# Mutating a minibinder against a Nocardioides response regulator

The target is a response regulator from Nocardioides, possibly just one domain of it: MVNTLVVDDDVDVLEFVAALLGRAGHEVTTSVNGLEAFDLLLAEDFDLCVLDHELPGLTGLEIAGAFRESGKTTRFVLVSGLTRLKLEGAEPIHEFVRKPFDPDQFLKIVKELLAT

The starting binder is a 72-residue miniprotein: RRSSFLVNFTRDELESFFEDFIKSVDESLSASKKLEDFLKFIKKRLGVDELSDENRRLALVFFADQMPERRQ

Predicted structure:
């Protein structure tokens, strides 16, 4: 139903987020690096992409930025365990979620983002 | 480094880089590999080791727009 890409090089986080969204009815594709994610976003249409920022290859902001102006309707959520508050200049992401996060709050944020 | 890093790429400049790049690109490569080669091409053309964060972002945005290999 909701076609979602989850990208995180931490397999435990990747599996947790994928399971959480899968239980919420998302069809989840996973990737562990930014270059693979870039290829997937070009090849498939996703409604949502949940990105860790610190990825091998391309960063989460670089990926979101590359696709924000491409005519895709994909919503981007950046999830980061680091205390990074620098979302300056172009704002390529739609939401920022800090790790660790409350699963119920995360799902609410995603649901509200997709309703817009 | 100095003036190139202070001036953001225009779309016309990116189009010119891309037009020259595609003359020698290996079309069998994945889009992400072509992207890596495109960034290397730009750096070589400019004689720099690195692009500024903003110019890297502008090149990525431009490149993604040029590579419509999605299912649609």
């Amino acid at each position: 139903m909701v076609n979602t890409l989850v990208v995180d090089d931490d397999v435990d986080v990747l599996e947790f987020v994928a399971a959480l969204l899968g239980r919420a009815g998302h069809e989840v594709t996973t990737s562990v690096n930014g270059l693979e994610a870039f290829d997937l976003l070009l090849a498939e249409d996703f409604d949502l992409c949940v990105l860790d920022h610190e990825l091998p290859g391309l960063t989460g902001l670089e990926i979101a930025g590359a696709f924000r102006e491409s005519g895709k309707t994909t919503r981007f959520v950046l999830v980061s365990g680091l205390t990074r508050l620098k979302l300056e200049g172009a704002e390529p992401i739609h939401e920022f979620v800090r790790k660790p996060f409350d699963p119920d709050q995360f799902l609410k944020i995603v649901k509200e983002l997709l309703a817009t | 480094r100095r003036s190139s890093f202070l001036v953001n790429f225009t779309r016309d400049e990116l189009e010119s880089f891309f037009e020259d790049f595609i003359k020698s690109v290996d079309e069998s490569l994945s889009a992400s590999k072509k992207l890596e080669d495109f960034l290397k091409f730009i750096k070589k053309r400019l004689g720099v080791d690195e692009l500024s964060d903003e110019n890297r972002r502008l090149a990525l945005v431009f490149f993604a727009d040029q590579m419509p290999e999605r299912r649609q």

The site is mostly helical. Target L35, F38, L42, L58, A66 and F67 offer nonpolar surface, bordered by the charges of D39, E62, R68, E69 and K72. The binder meets it with helices 2 and 3. Every structure and change in binding described here is computed, not measured.

## Trial 1: L60→F

L60→F is predicted to weaken binding relative to the starting design. The leucine, in helix 3, rests against target L58 and E62. A rigid ring may fit poorly there, but the variant cannot be placed reliably on the target, so that is a guess. The leucine stays.

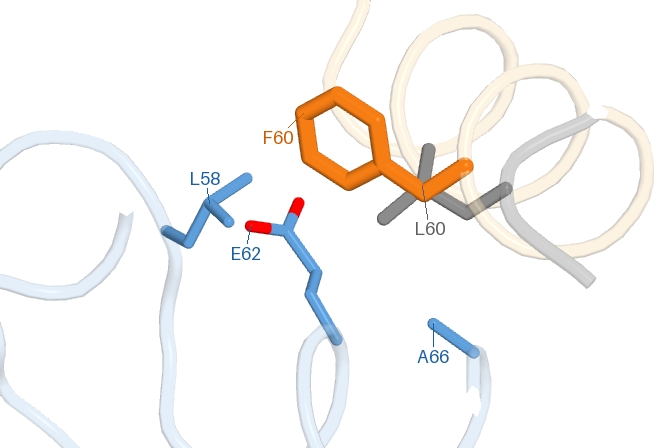
L60→F beside target L58, E62 and A66, with the old side chain gray, the new one orange and target residues blue. Throughout, dashed lines are the polar contacts of just the one model drawn; the text follows the consensus of the predictions, so the two can differ.

## Trial 2: E36→D, R56→E, R70→K

The predicted affinity of this variant falls behind that of the starting design. Originally, binder E36 touches target L35, R56 forms a salt bridge with target E62, and R70 lies against target L42 and A43. Turning that bridge into a pair of acids is a plausible culprit, though the variant has no trustworthy pose and the mutations are not separated. None is kept.

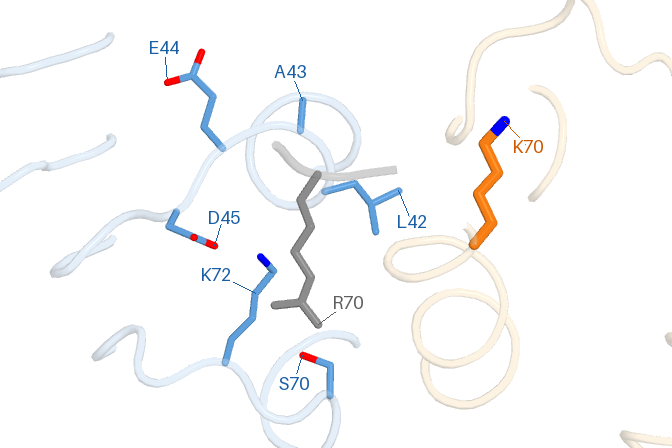
R70→K, with the variant laid onto the earlier pose, near target L42, A43 and K72.

## Trial 3: A31→P

With A31→P, the predicted strength of binding grows. In helix 2, the alanine's backbone hydrogen-bonds to target D39. Proline gives up that bond and instead sets its ring against target L42. The nonpolar contact seems worth the trade, and proline is generally comfortable at the start of a helix. This becomes the best design so far.

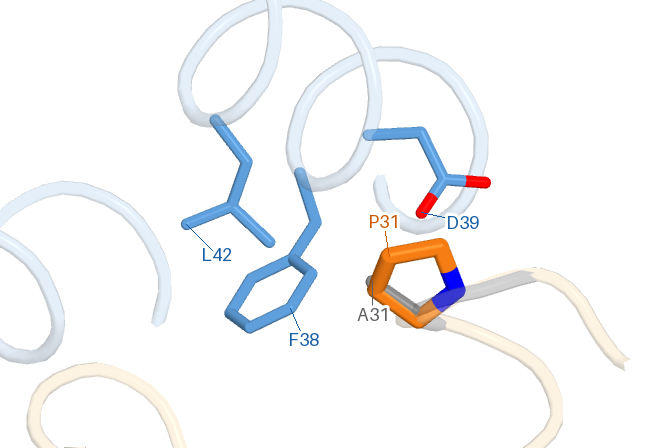
A31→P beside target F38, D39 and L42.

## Trial 4: P68→L

P68→L is predicted to make the binder much more potent than the best design so far. The proline, late in helix 3, has no lasting contact with the target. Leucine reaches target L42, F67 and K72, and binder R71 gains a hydrogen bond to the backbone of target L42. Covering this greasy patch probably explains the gain, perhaps helped by a more regular helix. L68 is carried forward.

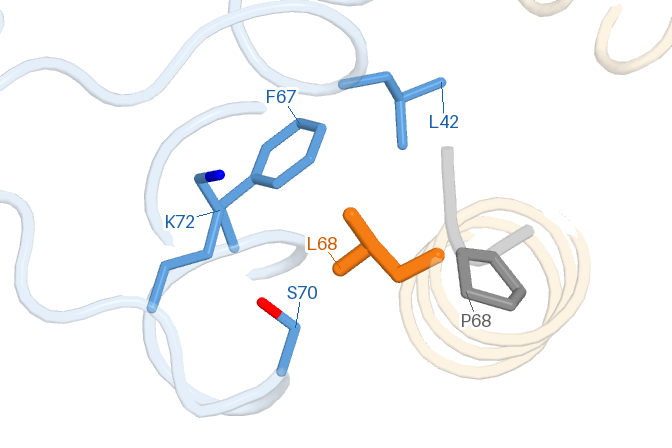
P68→L among target L42, F67, S70 and K72.

## Trial 5: E36→L, A64→V, R71→M

The computed affinity of this variant comes out ahead. Binder L36 offers target L35 a nonpolar partner in place of an acid, and V64 brings more bulk to target F38, A66 and F67, which the alanine already touches. M71 trades the arginine's backbone hydrogen bond for packing against target L42 and removes a positive charge near target K72.

Elsewhere, binder S30 gains a hydrogen bond to target D39 and S32 meets target F38, while binder L60 slips off target L58. Better nonpolar matching is a reasonable reading, though no single mutation can claim it. All three are kept.

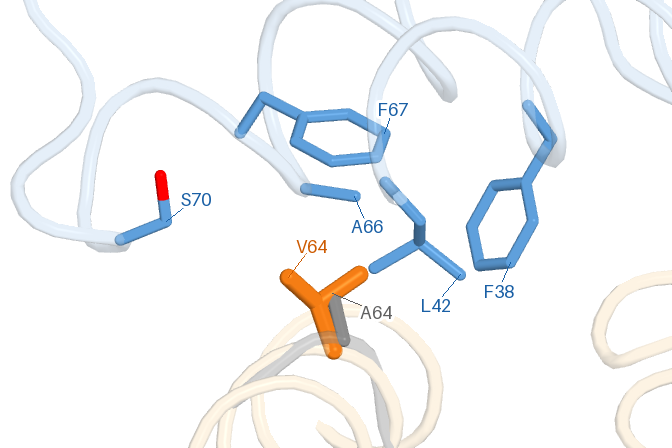
A64→V facing target F38, A66 and F67.

## Trial 6: R57→M, L60→M, V61→Q

For this helix 3 variant, modelled binding strengthens. Binder M57 gives up the arginine's salt bridge to target E69 and lies along target E62 and G65. Where L60 touches only target E62, M60 also reaches L58 and A66. Binder Q61 replaces valine's contact with target E69 by packing on A66 and hydrogen-bonding to the backbone of G65.

Long, flexible side chains may follow this surface better, especially where glycine leaves it open. The three go forward together in the new best design so far.

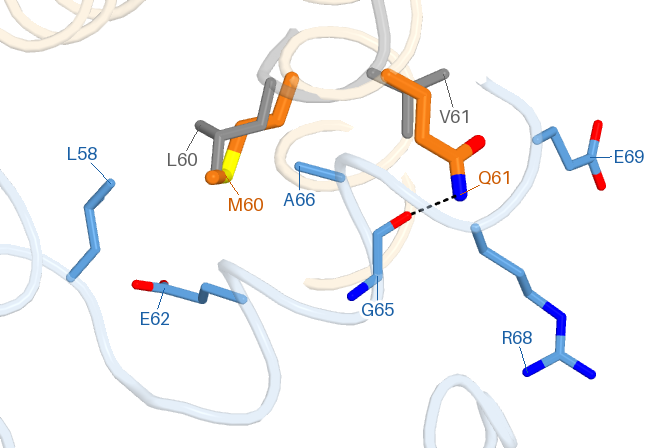
L60→M and V61→Q along target L58, E62, G65, A66 and E69.

## Trial 7: M57→E

M57→E is predicted to leave the binder about as potent as the best design so far. Glutamate still touches target G65, loses the packing on E62 and forms a salt bridge with target R68, while binder Q61 picks up target E69. The gains and the loss apparently cancel. M57 is retained.

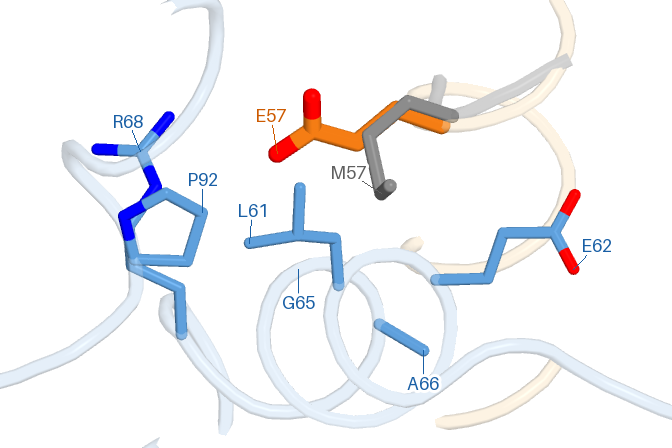
M57→E near target E62, G65 and R68.

## Trial 8: L36→Q, R56→P, Q61→W

The predicted affinity of this variant drops far behind. The pose shifts, and none of the new side chains holds a steady contact. Gone are the packing of binder L36 on target L35, the R56 bridge to target E62 and the Q61 bond to target G65. Proline within helix 3 and a bulky tryptophan could each disturb the fit. The set is discarded.

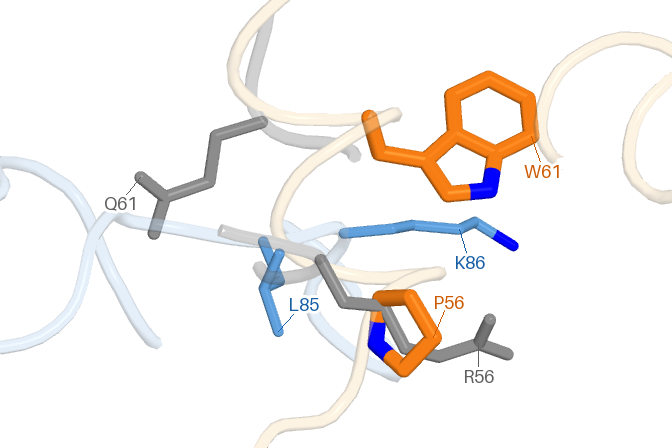
Q61→W and R56→P, with the old binder laid onto the new pose and target L85 and K86 drawn.

## Trial 9: L35→A

With binder L35→A, computed binding weakens. The leucine in helix 2 spans target F38 and L58, whereas alanine reaches only F38. Binder M60 now touches F38 too, and both M57 and M60 lose target E62. The leucine probably fills a space that its neighbours cannot cover without cost, and it stays.

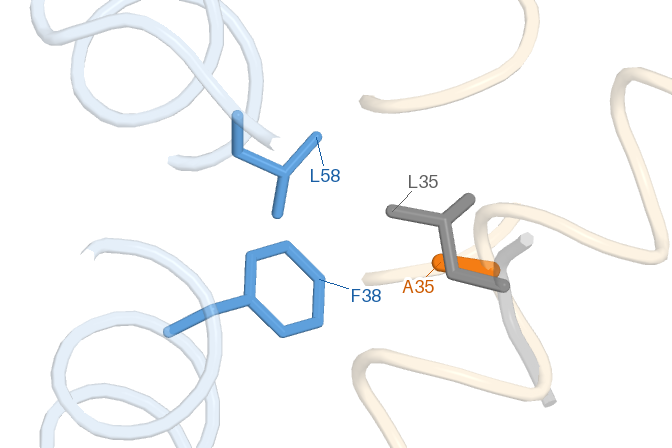
Binder L35→A beside target F38 and L58.

## Trial 10: L68→D

L68→D is expected to make the binder less potent. In the best design so far, the leucine nestles against target L42, S70 and K72, but aspartate only grazes K72. Although an acid beside a lysine looks attractive, this short, charged side chain appears to be no substitute for nonpolar packing. It is not adopted.

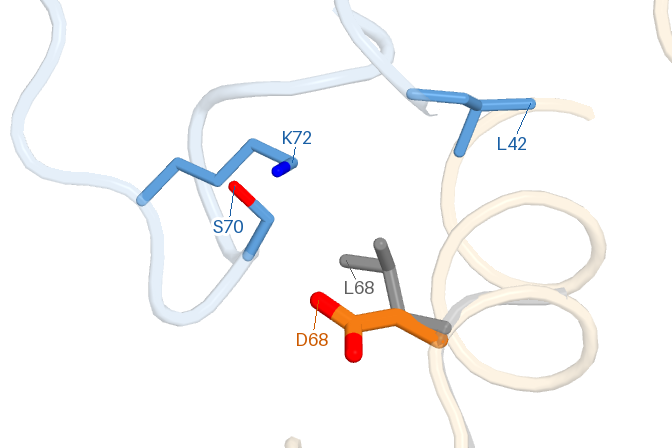
L68→D near target L42, S70 and K72.

## Trial 11: K34→L, L36→Q, Q61→P

The modelled affinity of this variant comes out behind. Binder position 34 stays clear of the target, and Q36 still touches target L35. P61 keeps target A66 but loses the hydrogen bond to G65, while binder S32 loses its bond to the backbone of target L35 and its contact with F38. Those losses, or a proline straining helix 3, could be responsible. Nothing is carried forward.

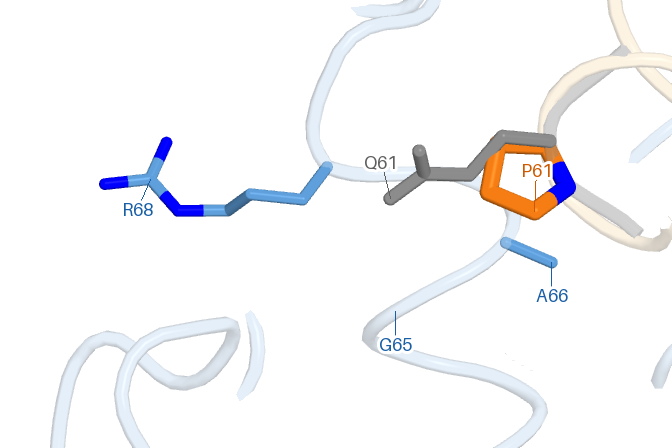
Q61→P beside target G65, A66 and R68.

## Trial 12: L68→W

With L68→W, the predicted strength of binding shrinks. Tryptophan lies against target K72 but loses the leucine's contacts with L42 and S70. Being hydrophobic is apparently not enough here, and the broad ring may be unable to settle where leucine does. L68 remains.

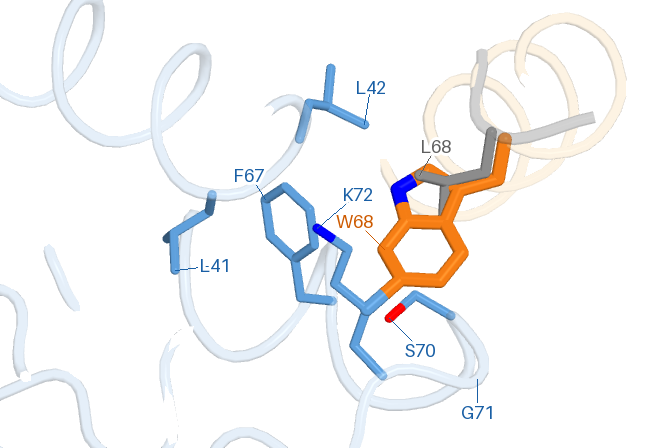
L68→W near target L42, F67, S70 and K72.

## Trial 13: P31→V, R56→A, M57→V

These mutations are predicted to lower the binder's potency. Binder V31 touches target L42 just as proline does. A56 loses the salt bridge to target E62, and V57 keeps target G65 but also lets go of E62. Since M57→E gives up that packing at no net cost, the missing bridge is a likelier suspect, though it is not tested alone. The set is dropped.

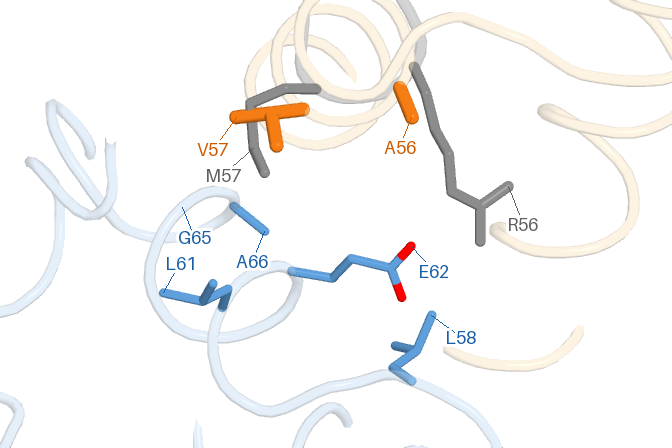
M57→V and R56→A near target E62 and G65.

## Trial 14: R11→E, E19→D, Q61→M

The computed affinity of this variant comes out about even. Binder positions 11 and 19, in helix 1, have no steady target contact before or after. M61 loses the hydrogen bond to target G65 but packs along target A66, R68 and E69, suggesting that wider packing can stand in for the bond. The best design so far is unchanged.

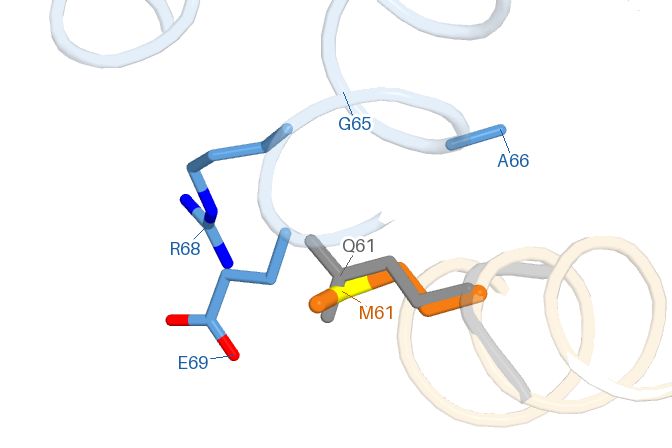
Q61→M along target G65, A66, R68 and E69.

## Trial 15: M57→V, F63→W, L68→N

For this variant, predicted binding weakens sharply. Binder V57 again loses target E62, W63 touches target F38 as the phenylalanine does, and N68 merely brushes target L42, S70 and K72. Binder L35 also comes away from target L58. The loosening at 68 echoes the aspartate result, but the damage may well be shared. None is kept.

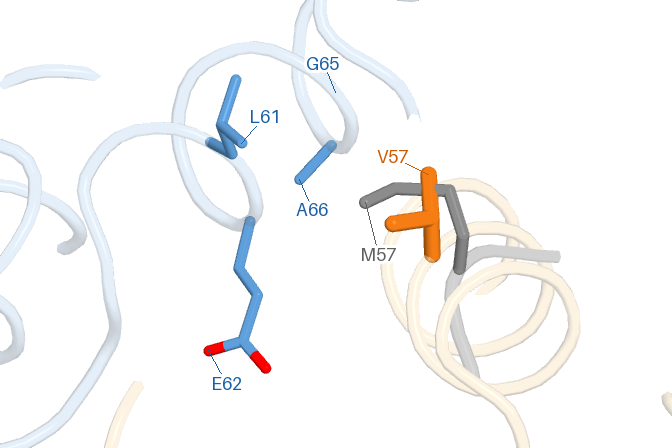
M57→V near target L61, E62, G65 and A66.

## Trial 16: M60→F, F63→L, L68→F

This combination is predicted to leave the binder far less potent. Binder F60 keeps the methionine's partners, and F68 keeps the leucine's while adding target F67. The clear loss is at 63, where leucine no longer reaches target F38. The contacts hardly explain so large a drop, although L60→F and L68→W also fare badly alone, hinting that rings fit these positions poorly. The variant is set aside.

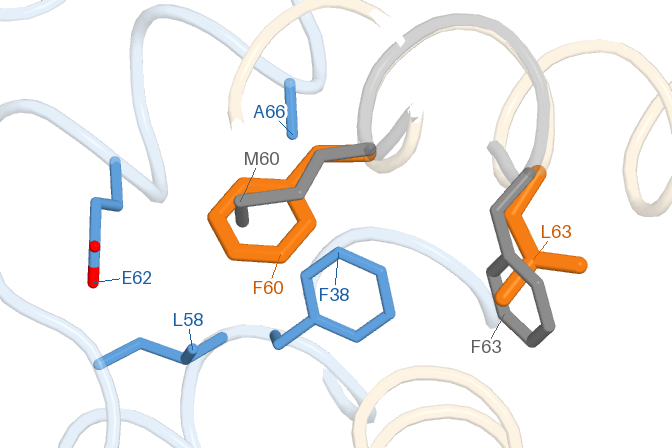
M60→F and F63→L facing target F38, L58, E62 and A66.

## Trial 17: P31→V, L35→I, M60→L

The predicted affinity of this variant lags far behind. Binder V31 preserves the contact with target L42, but I35 and L60 both lose target L58. Binder F63 also leaves target F38, and M67 leaves target L42. The swaps look conservative, yet together their altered shapes seem to loosen the whole nonpolar face. They are not retained.

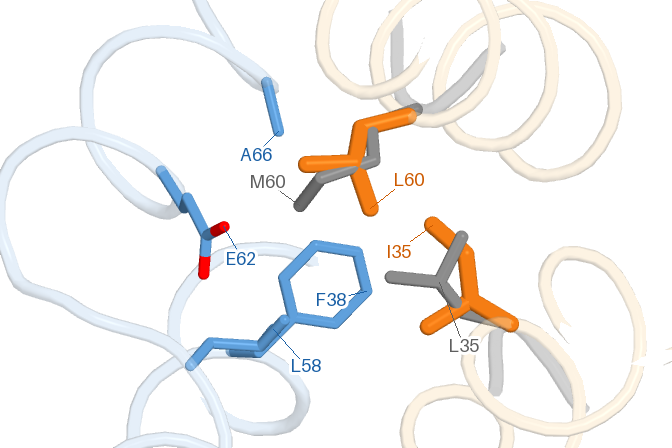
Binder M60→L and L35→I around target F38, L58, E62 and A66.

## Trial 18: L35→S, M57→G, Q61→R

With these mutations, modelled binding weakens. Binder S35 keeps target F38 but loses L58, and binder M60 trades target E62 for F38, much as with L35→A. G57 has no lasting contact. R61 packs on target A66 and R68, but loses the G65 hydrogen bond and sets like charges side by side. Any of these could contribute, and none goes forward.

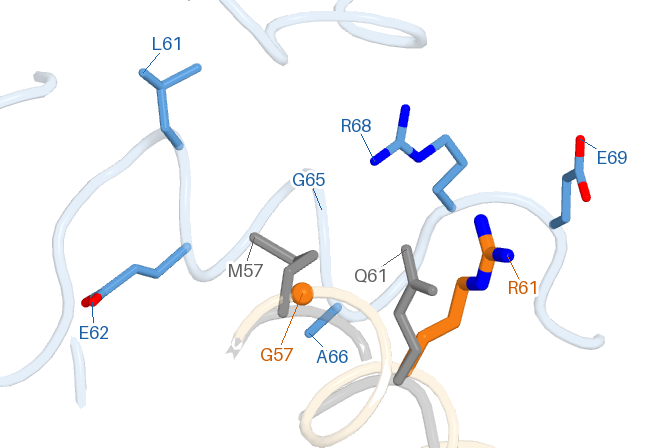
Q61→R and M57→G near target E62, G65, A66 and R68.

## Trial 19: L35→W

Binder L35→W is predicted to reduce potency relative to the best design so far. Tryptophan loses target F38 and only skims L58, and binder M60 loses L58 as well. With alanine also falling behind, this spot seems to call for a particular size and shape. The leucine stays.

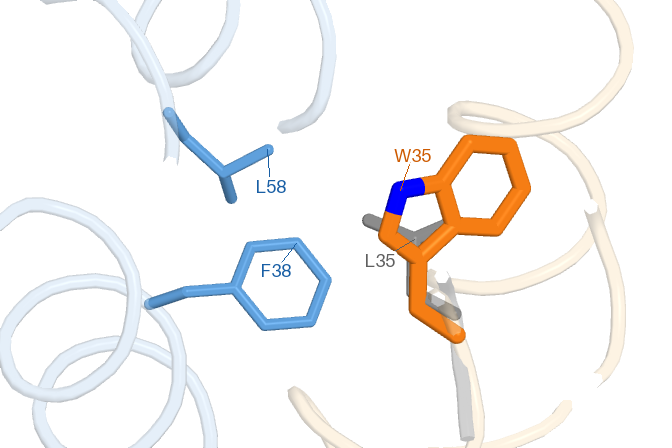
Binder L35→W beside target F38 and L58.

## The final design

The best design overall comes from trial 6: RRSSFLVNFTRDELESFFEDFIKSVDESLSPSKKLLDFLKFIKKRLGVDELSDENRMLAMQFFVDQMLERMQ

It carries A31→P, E36→L, R57→M, L60→M, V61→Q, A64→V, P68→L and R71→M. It is predicted to bind far better than the starting design, and its interface is modelled with confidence.

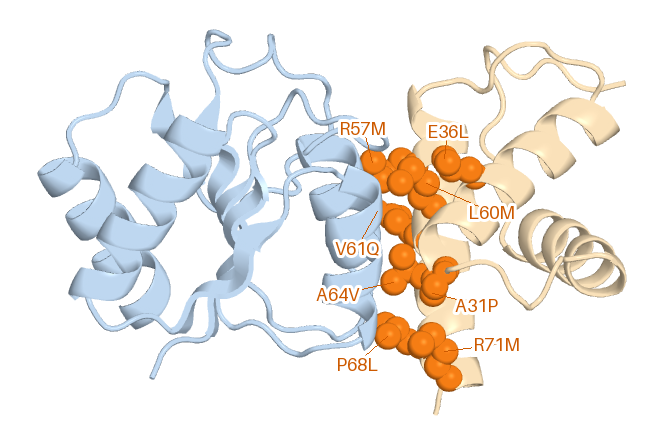
The final complex, with the target pale blue, the binder pale orange and the side chains that differ from the start as orange spheres.

## What this target wants from a binder

The predictions favor a close-fitting nonpolar face over target F38, L42, L58 and A66. The clearest preferences are for leucine at binder 68, against target L42 and K72, and leucine at binder 35, spanning target F38 and L58. Proline at 31 helps cover target L42. Binder L36, M60, F63, V64 and M67 complete the face, though their individual contributions are less certain.

Around it, the favored design holds target D39 with binder S30 and S32, and target E62 with R56. Binder positions 57 and 61 appear more forgiving of long, flexible side chains: methionine or glutamate at 57, and glutamine or methionine at 61.

The predictions argue against small or polar residues at binder 35 and 68, and against bulky rings at 35, 60 and 68. Losing R56 or putting proline at 56 or 61 also looks unfavorable, although that evidence comes only from combined mutations.